# Mutating an antibody Fv against a Fusarium protein

The target is a protein, or possibly one domain of it, from the Fusarium sambucinum species complex, annotated as "Chromosome 4, complete genome".

Target sequence: MYTAPGILTLTGSNRMTLTFIIDDVHFTLTGNINPAMPPFKANQVILTYNNVHELSSTVSFEGQIGPNNFKLNLENGVTAEGYLDFPISPASRISGSGTWSQN

Starting Fv, with each chain numbered sequentially: VH: QVQLVQSGAEVKKPGSSVKVSCKASGYTFDDSTINWVRQAPGQGLEYLGIIQLWNDKINYNEKFKGRVTITADKSTSTAYMELSSLRSEDTAVYYCARRYRGGPVTGTQVSVWGQGTMVTVSS VL: DVVMTQSPLSLPVTLGQPASISCRSSQSFYSPIDEMNIYWFQQRPGQSPRRLIYQVSNLDSGVPDRFSGSGSGTDFTLKISRVEAEDVGVYYCMQSVKKPKTFGQGTKLEIK

Backbone model:
């Protein structure tokens, strides 16, 4: 089991992007969340995974955003969690899907 | 323990090619990258390219594109760098390098370099 | 290409005293993810380089805690709080934000 640092950004009302650096390669998960939320970001995100093959294709996820932190659980057991740059109240349970890309 | 062991020194004539090997041990080869870097005598470090071993994607420094070929043999956990059309300014020590992220919850990273391969190009 | 400019190029230091090496990039790195691609390497005489610092400020495994890294934007710094004899060598910064990856020209640290 390995970890990687990264960032999370939600833009518009539902577009979520996570970017991580593994071995000098950018791994980006881009997707949409439901329900919509105000824009937010987290500059201190930790990805937890078992191997890089888990960071590919389209995956579904669910999690919780706020008040001070977030956690996402991907369907394949990969997790991303961290602290929000600014609190969001109330906390929101979200779900969605996204697609991994590299560089 | 993680190791990268490179092939031995070579003396080459201008216009020929050299292929340097880099054998990995002590970790899962297919979950990482191999980077290639060179250092001319008395000079700094220069980046050549990278191979992503989980998908075989390769990125070259455009300065060397067309002359550098990076490959790997996953069955032997060995990466290769071949430089063609050698010139005297290609005389350098050639290094392979990788890193992997350390064990669970630590986030500790480990960086490993091969011992270097001296390639001398002279007439 | 992004040019990484190190200062000083030669750094004589008294044993036990602090040392500081500066690295300046020709392009500004505007976001936290860009800064995650800034590294420091040490090359002792006759040896392969080894990475000391990844992502600006994180120590690699086995690197003594007398080493530290900092910086943002265009300016990055490697510090050694107390120089030891084993610290002799050449230090390089590197960026991998923009292709190709580029190294600074190196700073030779010597005990005077």

All structures and binding changes here are computed predictions, unconfirmed by measurement.

## Heavy W54E + heavy R99L

Heavy W54, in CDR-H2, lies against target V25, F27, V52 and Q102 and hydrogen-bonds to that glutamine. Heavy R99, in CDR-H3, forms salt bridges with target D23 and D24.

The predicted binding outlook is negative, so the starting design remains the incumbent. The mutant cannot be placed reliably on the target. A carboxylate probably suits the hydrophobic patch poorly, but the mutations' effects cannot be separated.

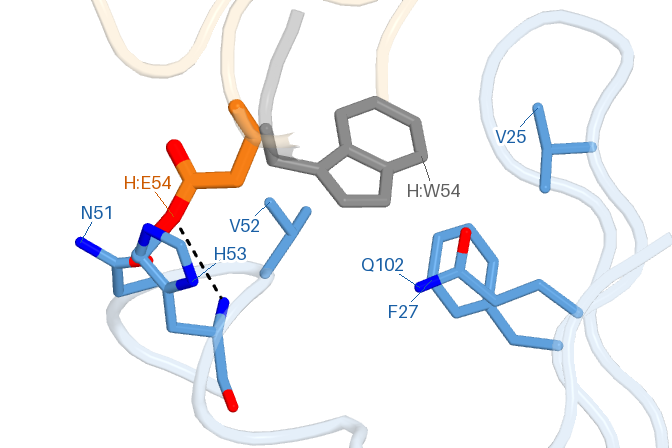
Heavy W54E near target V25, F27, V52 and Q102, with the old side chain gray, the new one orange and target residues blue. The close-ups each come from a single predicted structure, whose polar contacts are dashed; some don't hold up in repeat predictions, and the text doesn't count them.

## Heavy G102K + light Y39R

Heavy G102, in CDR-H3, grazes target Y2. Light Y39, in CDR-L1, hydrogen-bonds to target D24.

Predicted affinity is maintained, and the incumbent stays. The arginine forms a salt bridge with target D24, perhaps an even trade for the hydrogen bond. The new lysine finds no lasting partner, while light K99 gains a hydrogen bond to target N103.

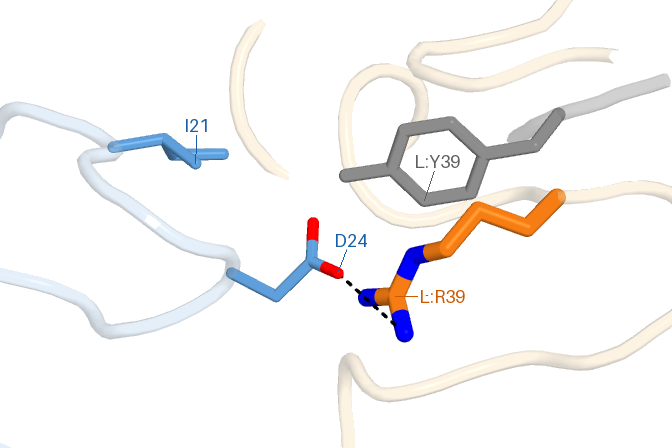
Light Y39R beside target I21 and D24.

## Light Y39F

This mutation removes the hydroxyl through which light Y39 bonds to target D24.

The modelled interface becomes neither stronger nor weaker, and tyrosine stays. The phenylalanine ring rests against target D24, suggesting that the hydrogen bond is dispensable.

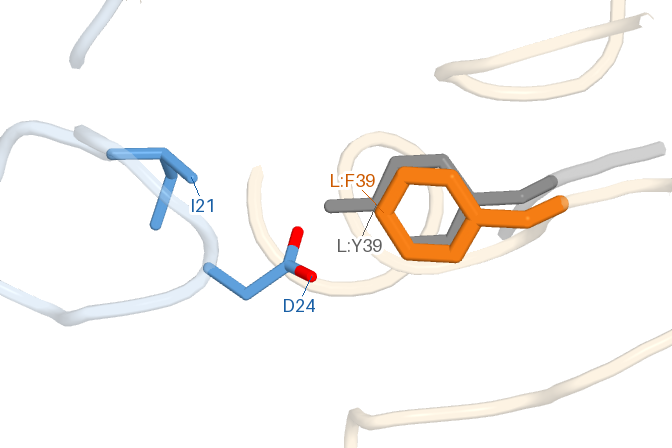
Light Y39F beside target I21 and D24.

## Heavy R99F

Heavy R99, the salt-bridge partner of target D23 and D24, becomes an uncharged aromatic.

With heavy R99F, the Fv is predicted to bind more tightly, and this mutant becomes the incumbent. The ring only brushes target D23, but neighbouring heavy R98 gains a salt bridge to that aspartate. The benefit may therefore be indirect, arising from how the loop presents another arginine.

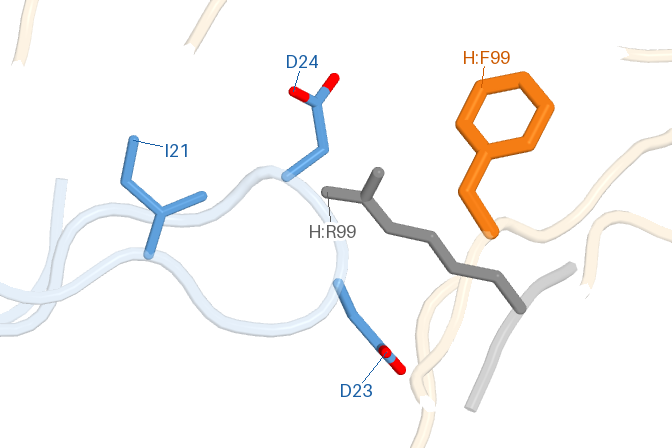
Heavy R99F near target I21, D23 and D24.

## Light I33W

Light I33, in CDR-L1, sits on the target's strand residues I7, T19 and I21.

Once tryptophan is in place, the Fv is expected to bind as before, so isoleucine stays. The larger side chain also reaches target F20 and H26, but isoleucine may already cover the useful hydrophobic surface.

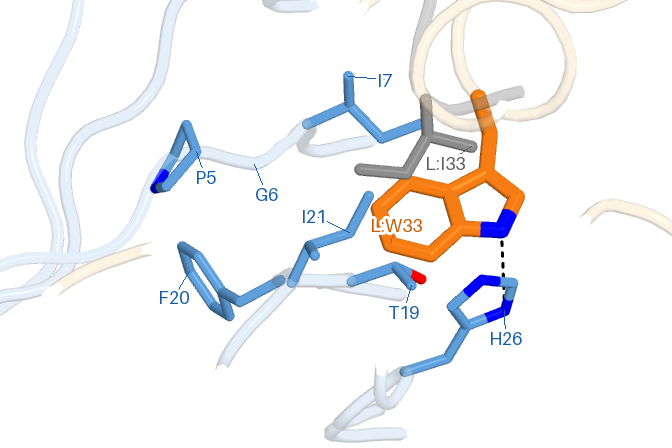
Light I33W with target I7, T19, F20, I21 and H26.

## Heavy D31Q + heavy N55H

Heavy D31, in CDR-H1, leans on V52 in a target helix. Heavy N55, in CDR-H2, hydrogen-bonds to target Q102.

The pair is predicted to be binding-neutral and is set aside. Glutamine adds hydrogen bonds to target N51 and the V52 backbone. Histidine keeps the bond to target Q102, but heavy Q52 loses its own, so gains and losses may cancel.

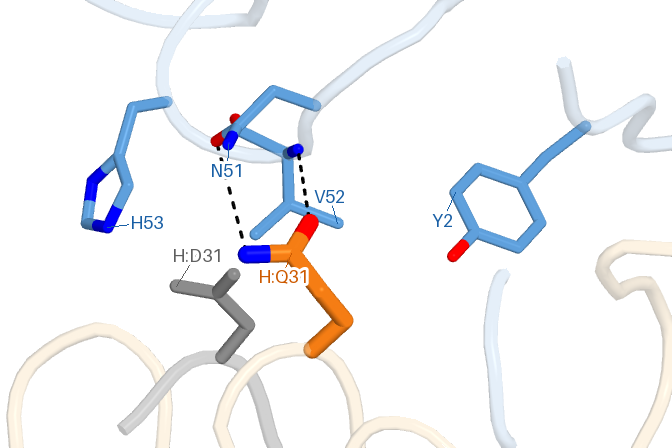
Heavy D31Q near target Y2, N51, V52 and H53.

## Heavy N59H

Heavy N59, in CDR-H2, has no persistent contact with the target.

The computed binding outlook is neutral, and the incumbent stands. Histidine just reaches the target's terminal N103, probably too lightly to matter.

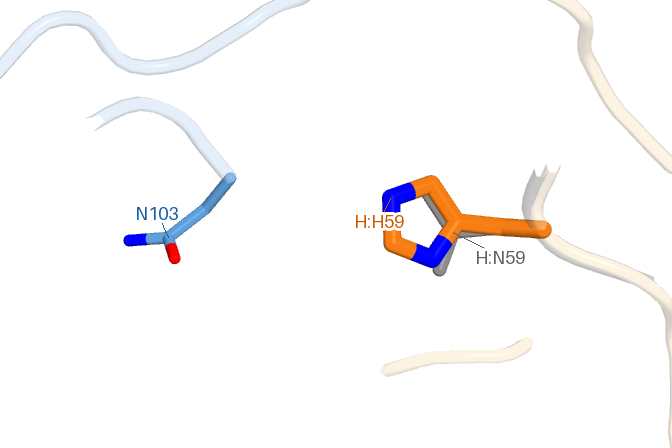
Heavy N59H near target N103.

## Heavy P104F

Heavy P104, in CDR-H3, skims target M1 and Y2.

Predicted affinity holds level, and proline stays. Phenylalanine makes the same glancing contacts, so its ring probably buries little surface. Heavy Q52 loses its hydrogen bond to target Q102.

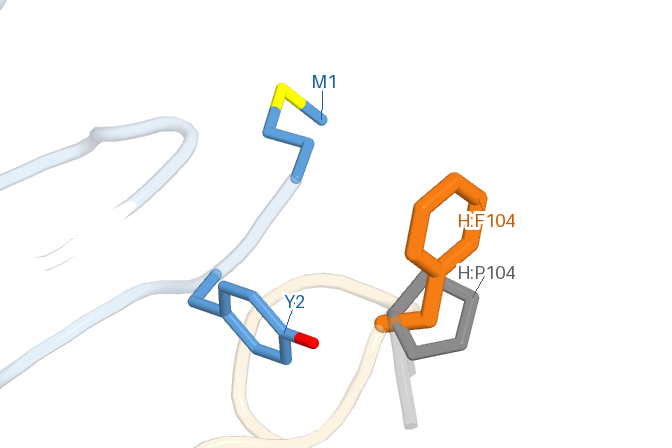
Heavy P104F beside target M1 and Y2.

## Light Y39R

This mutation now comes alone. In the incumbent, light Y39 both rests against and hydrogen-bonds to target D24.

Under light Y39R, the modelled interface keeps about the same strength, and tyrosine is retained. The salt bridge to target D24 reappears, and heavy Y100 gains contact with target D23. The cost of stripping water from the charges may offset their attraction.

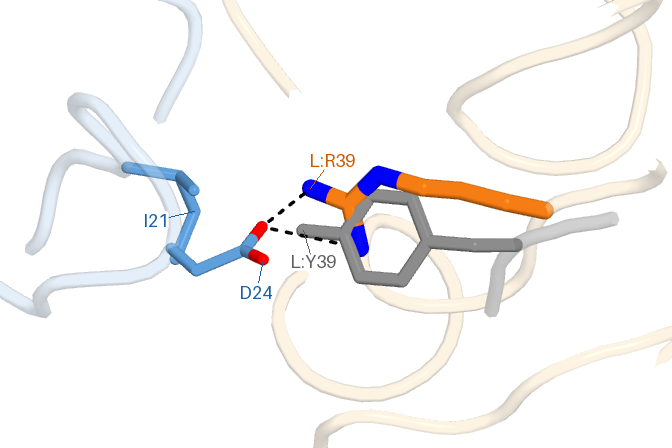
Light Y39R with target I21 and D24.

## Heavy W54E + heavy S111A

Heavy W54 still covers target V25, F27, V52 and Q102, while heavy S111, in CDR-H3, has no stable target contact.

With this pair, the Fv is predicted to bind less tightly, and the incumbent holds. Again no dependable binding arrangement emerges. Both mutants carrying heavy W54E behave this way, which points to that mutation without isolating it.

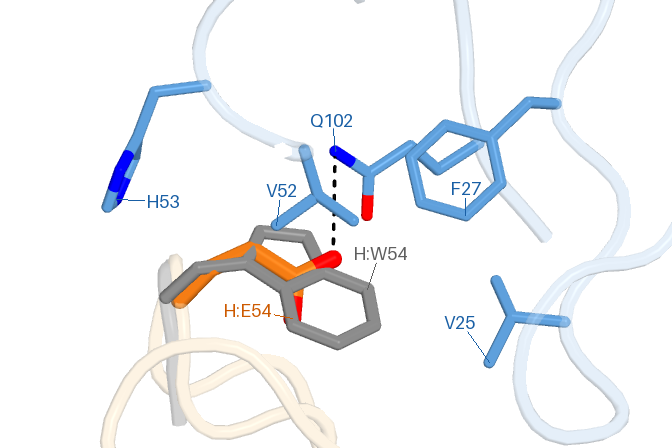
Heavy W54E among target V25, F27, V52, H53 and Q102.

## Light K101Y

Light K101, in CDR-L3, lies against target D24 and forms a salt bridge with it.

Once tyrosine replaces it, the Fv is expected to bind more tightly, making this the new incumbent. The tyrosine keeps the packing without the charge. Elsewhere, heavy W54 gains contact with target D23, heavy Y100 with target I21, and light I33 with target G6. A closer overall fit plausibly outweighs the lost salt bridge.

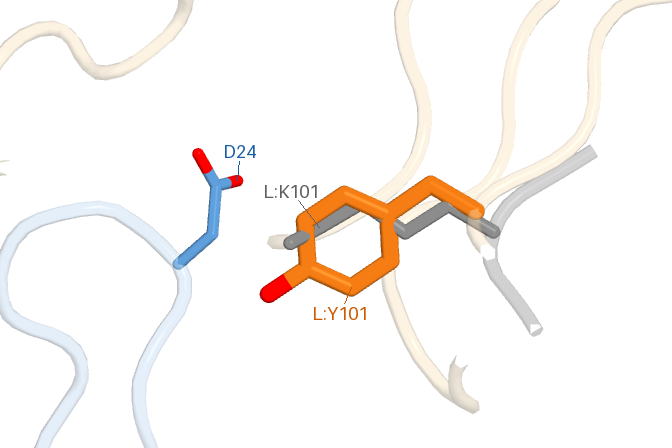
Light K101Y beside target D24.

## Heavy W54Y + heavy F99K

Heavy W54 now contacts target D23, V25, F27 and V52 and hydrogen-bonds to target Q102. Heavy F99 grazes target D24.

The pair is a predicted loss for binding and is dropped. Tyrosine covers the hydrophobic patch but loses the D23 contact and the Q102 hydrogen bond. Lysine forms a salt bridge with target D24, and heavy K57 gains bonds to the target's C-terminal end. However, heavy Y100, light I33 and light N37 all lose contacts. Either mutation could be disturbing the wider fit.

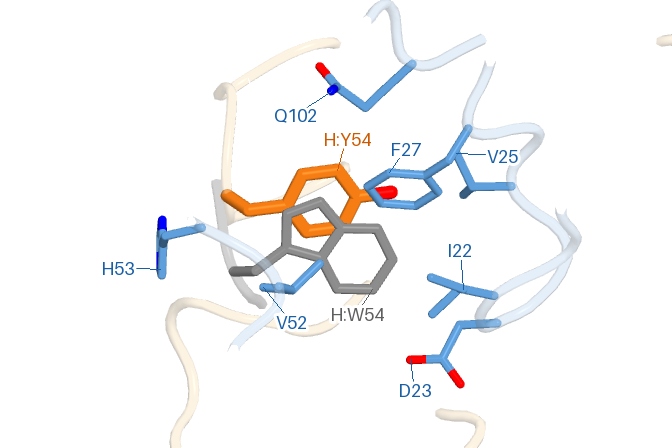
Heavy W54Y among target D23, V25, F27, V52 and Q102.

## Light N37K

Light N37, in CDR-L1, hydrogen-bonds to target H26 and the backbone of target D24.

The predicted binding outlook is negative, so asparagine stays. Lysine keeps those bonds and adds packing against target I21 and D24, while heavy W54 loses contact with target D23. The local contacts do not explain the decline, though the added charge may be costly to bury.

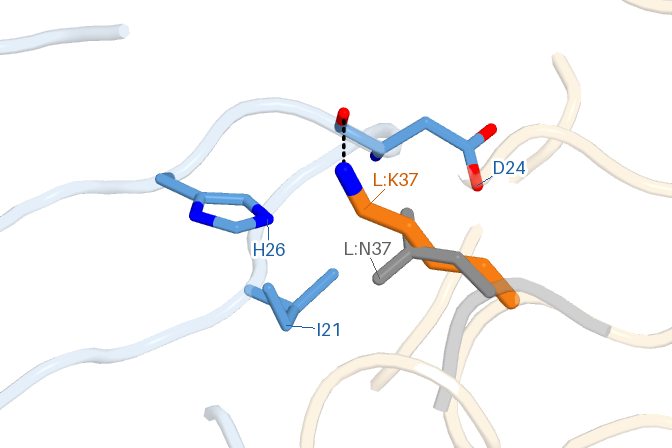
Light N37K near target I21, D24 and H26.

## Heavy Y100G + heavy P104K

In CDR-H3, heavy Y100 lies along target I21, I22 and D23 and hydrogen-bonds to the I21 backbone. Heavy P104 rests on target Y2.

Predicted affinity improves, and both mutations enter the incumbent. Glycine scarcely reaches target D23 and lysine only brushes target T3, so direct contacts do not account for the gain. The loop may adopt a more favorable shape, but neither mutation can be credited alone.

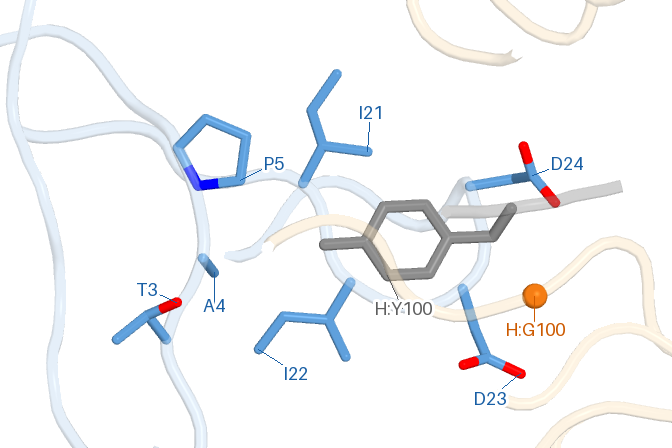
Heavy Y100G near target T3, I21, I22 and D23.

## Heavy R101F + light K99R

Heavy R101, in CDR-H3, contacts target Y2. Light K99, in CDR-L3, hydrogen-bonds to the backbone of target N103.

Under this pair, the modelled interface becomes stronger, and both are carried forward. Phenylalanine settles against target I22 and D23, the new arginine grazes target V25, and heavy T28 gains a hydrogen bond to target Y2. The ring may reclaim surface vacated by heavy Y100, although its contribution is not isolated.

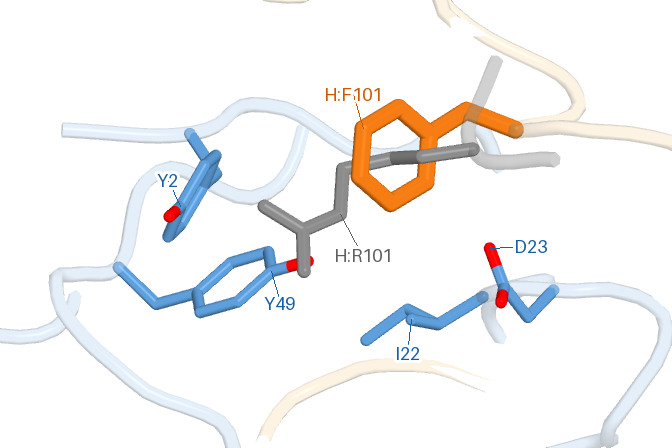
Heavy R101F with target Y2, I22, D23 and Y49.

## Light N37L

Leucine replaces the amide through which light N37 bonds to target H26 and the D24 backbone.

With light N37L, the Fv is predicted to bind about as tightly, and the incumbent stays. Leucine presses against target I21 and D24, and the heavy G100 backbone gains a hydrogen bond to target D24, possibly compensating for the lost bonds. Taken with the lysine mutant, this suggests that size or neutrality matters more here than hydrogen bonding.

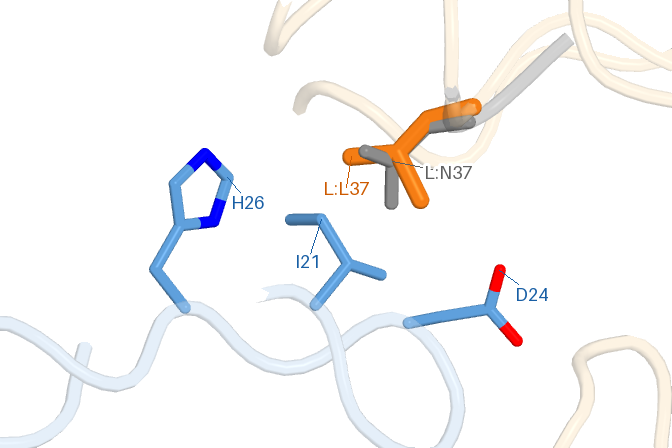
Light N37L near target I21, D24 and H26.

## The final design

The best design carries heavy R99F + Y100G + R101F + P104K and light K99R + K101Y. It is predicted to bind far better than the start, with moderate confidence in the modelled interface.

Final Fv: VH: QVQLVQSGAEVKKPGSSVKVSCKASGYTFDDSTINWVRQAPGQGLEYLGIIQLWNDKINYNEKFKGRVTITADKSTSTAYMELSSLRSEDTAVYYCARFGFGGKVTGTQVSVWGQGTMVTVSS VL: DVVMTQSPLSLPVTLGQPASISCRSSQSFYSPIDEMNIYWFQQRPGQSPRRLIYQVSNLDSGVPDRFSGSGSGTDFTLKISRVEAEDVGVYYCMQSVKRPYTFGQGTKLEIK

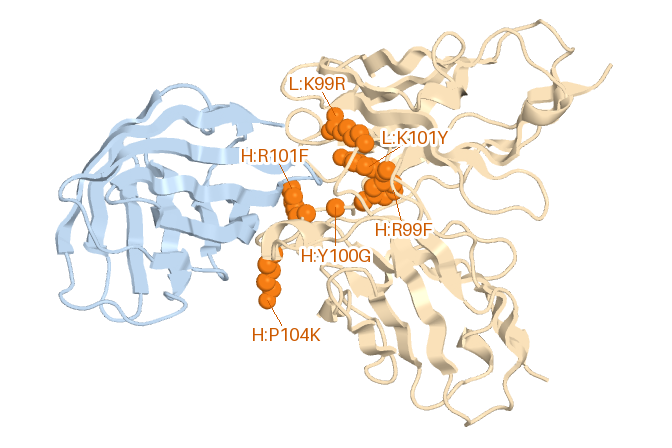
The final complex, with the target pale blue, the binder pale orange and side chains that differ from the start as orange spheres.

## What this target wants from a binder

The predictions favor hydrophobic cover on both sides of the target's acidic D23–D24 loop. On one side, tryptophan at heavy 54 spans target V25, F27 and V52 while bonding to Q102. On the other, light I33 and M36 cover the strands around target I21, and tryptophan at light 33 brings no clear benefit.

At the loop itself, they favor selective use of charge. Heavy R98 pairs with target D23, supported by hydrogen bonds from heavy T33, while uncharged light N37, Y39, S96 and Y101 surround target D24. Aromatics at heavy 99 and light 101 each improve predicted binding over the original basic residues. Light 39 tolerates phenylalanine or arginine, and light 37 suits a compact, neutral side chain. Heavy G100 with heavy K104, and heavy F101 with light R99, are supported only as pairs.

The predictions argue against lysine at light 37 and, on the evidence of double mutants, against replacing heavy W54, especially with glutamate. They give no reason to add positive charge simply because target D24 is acidic.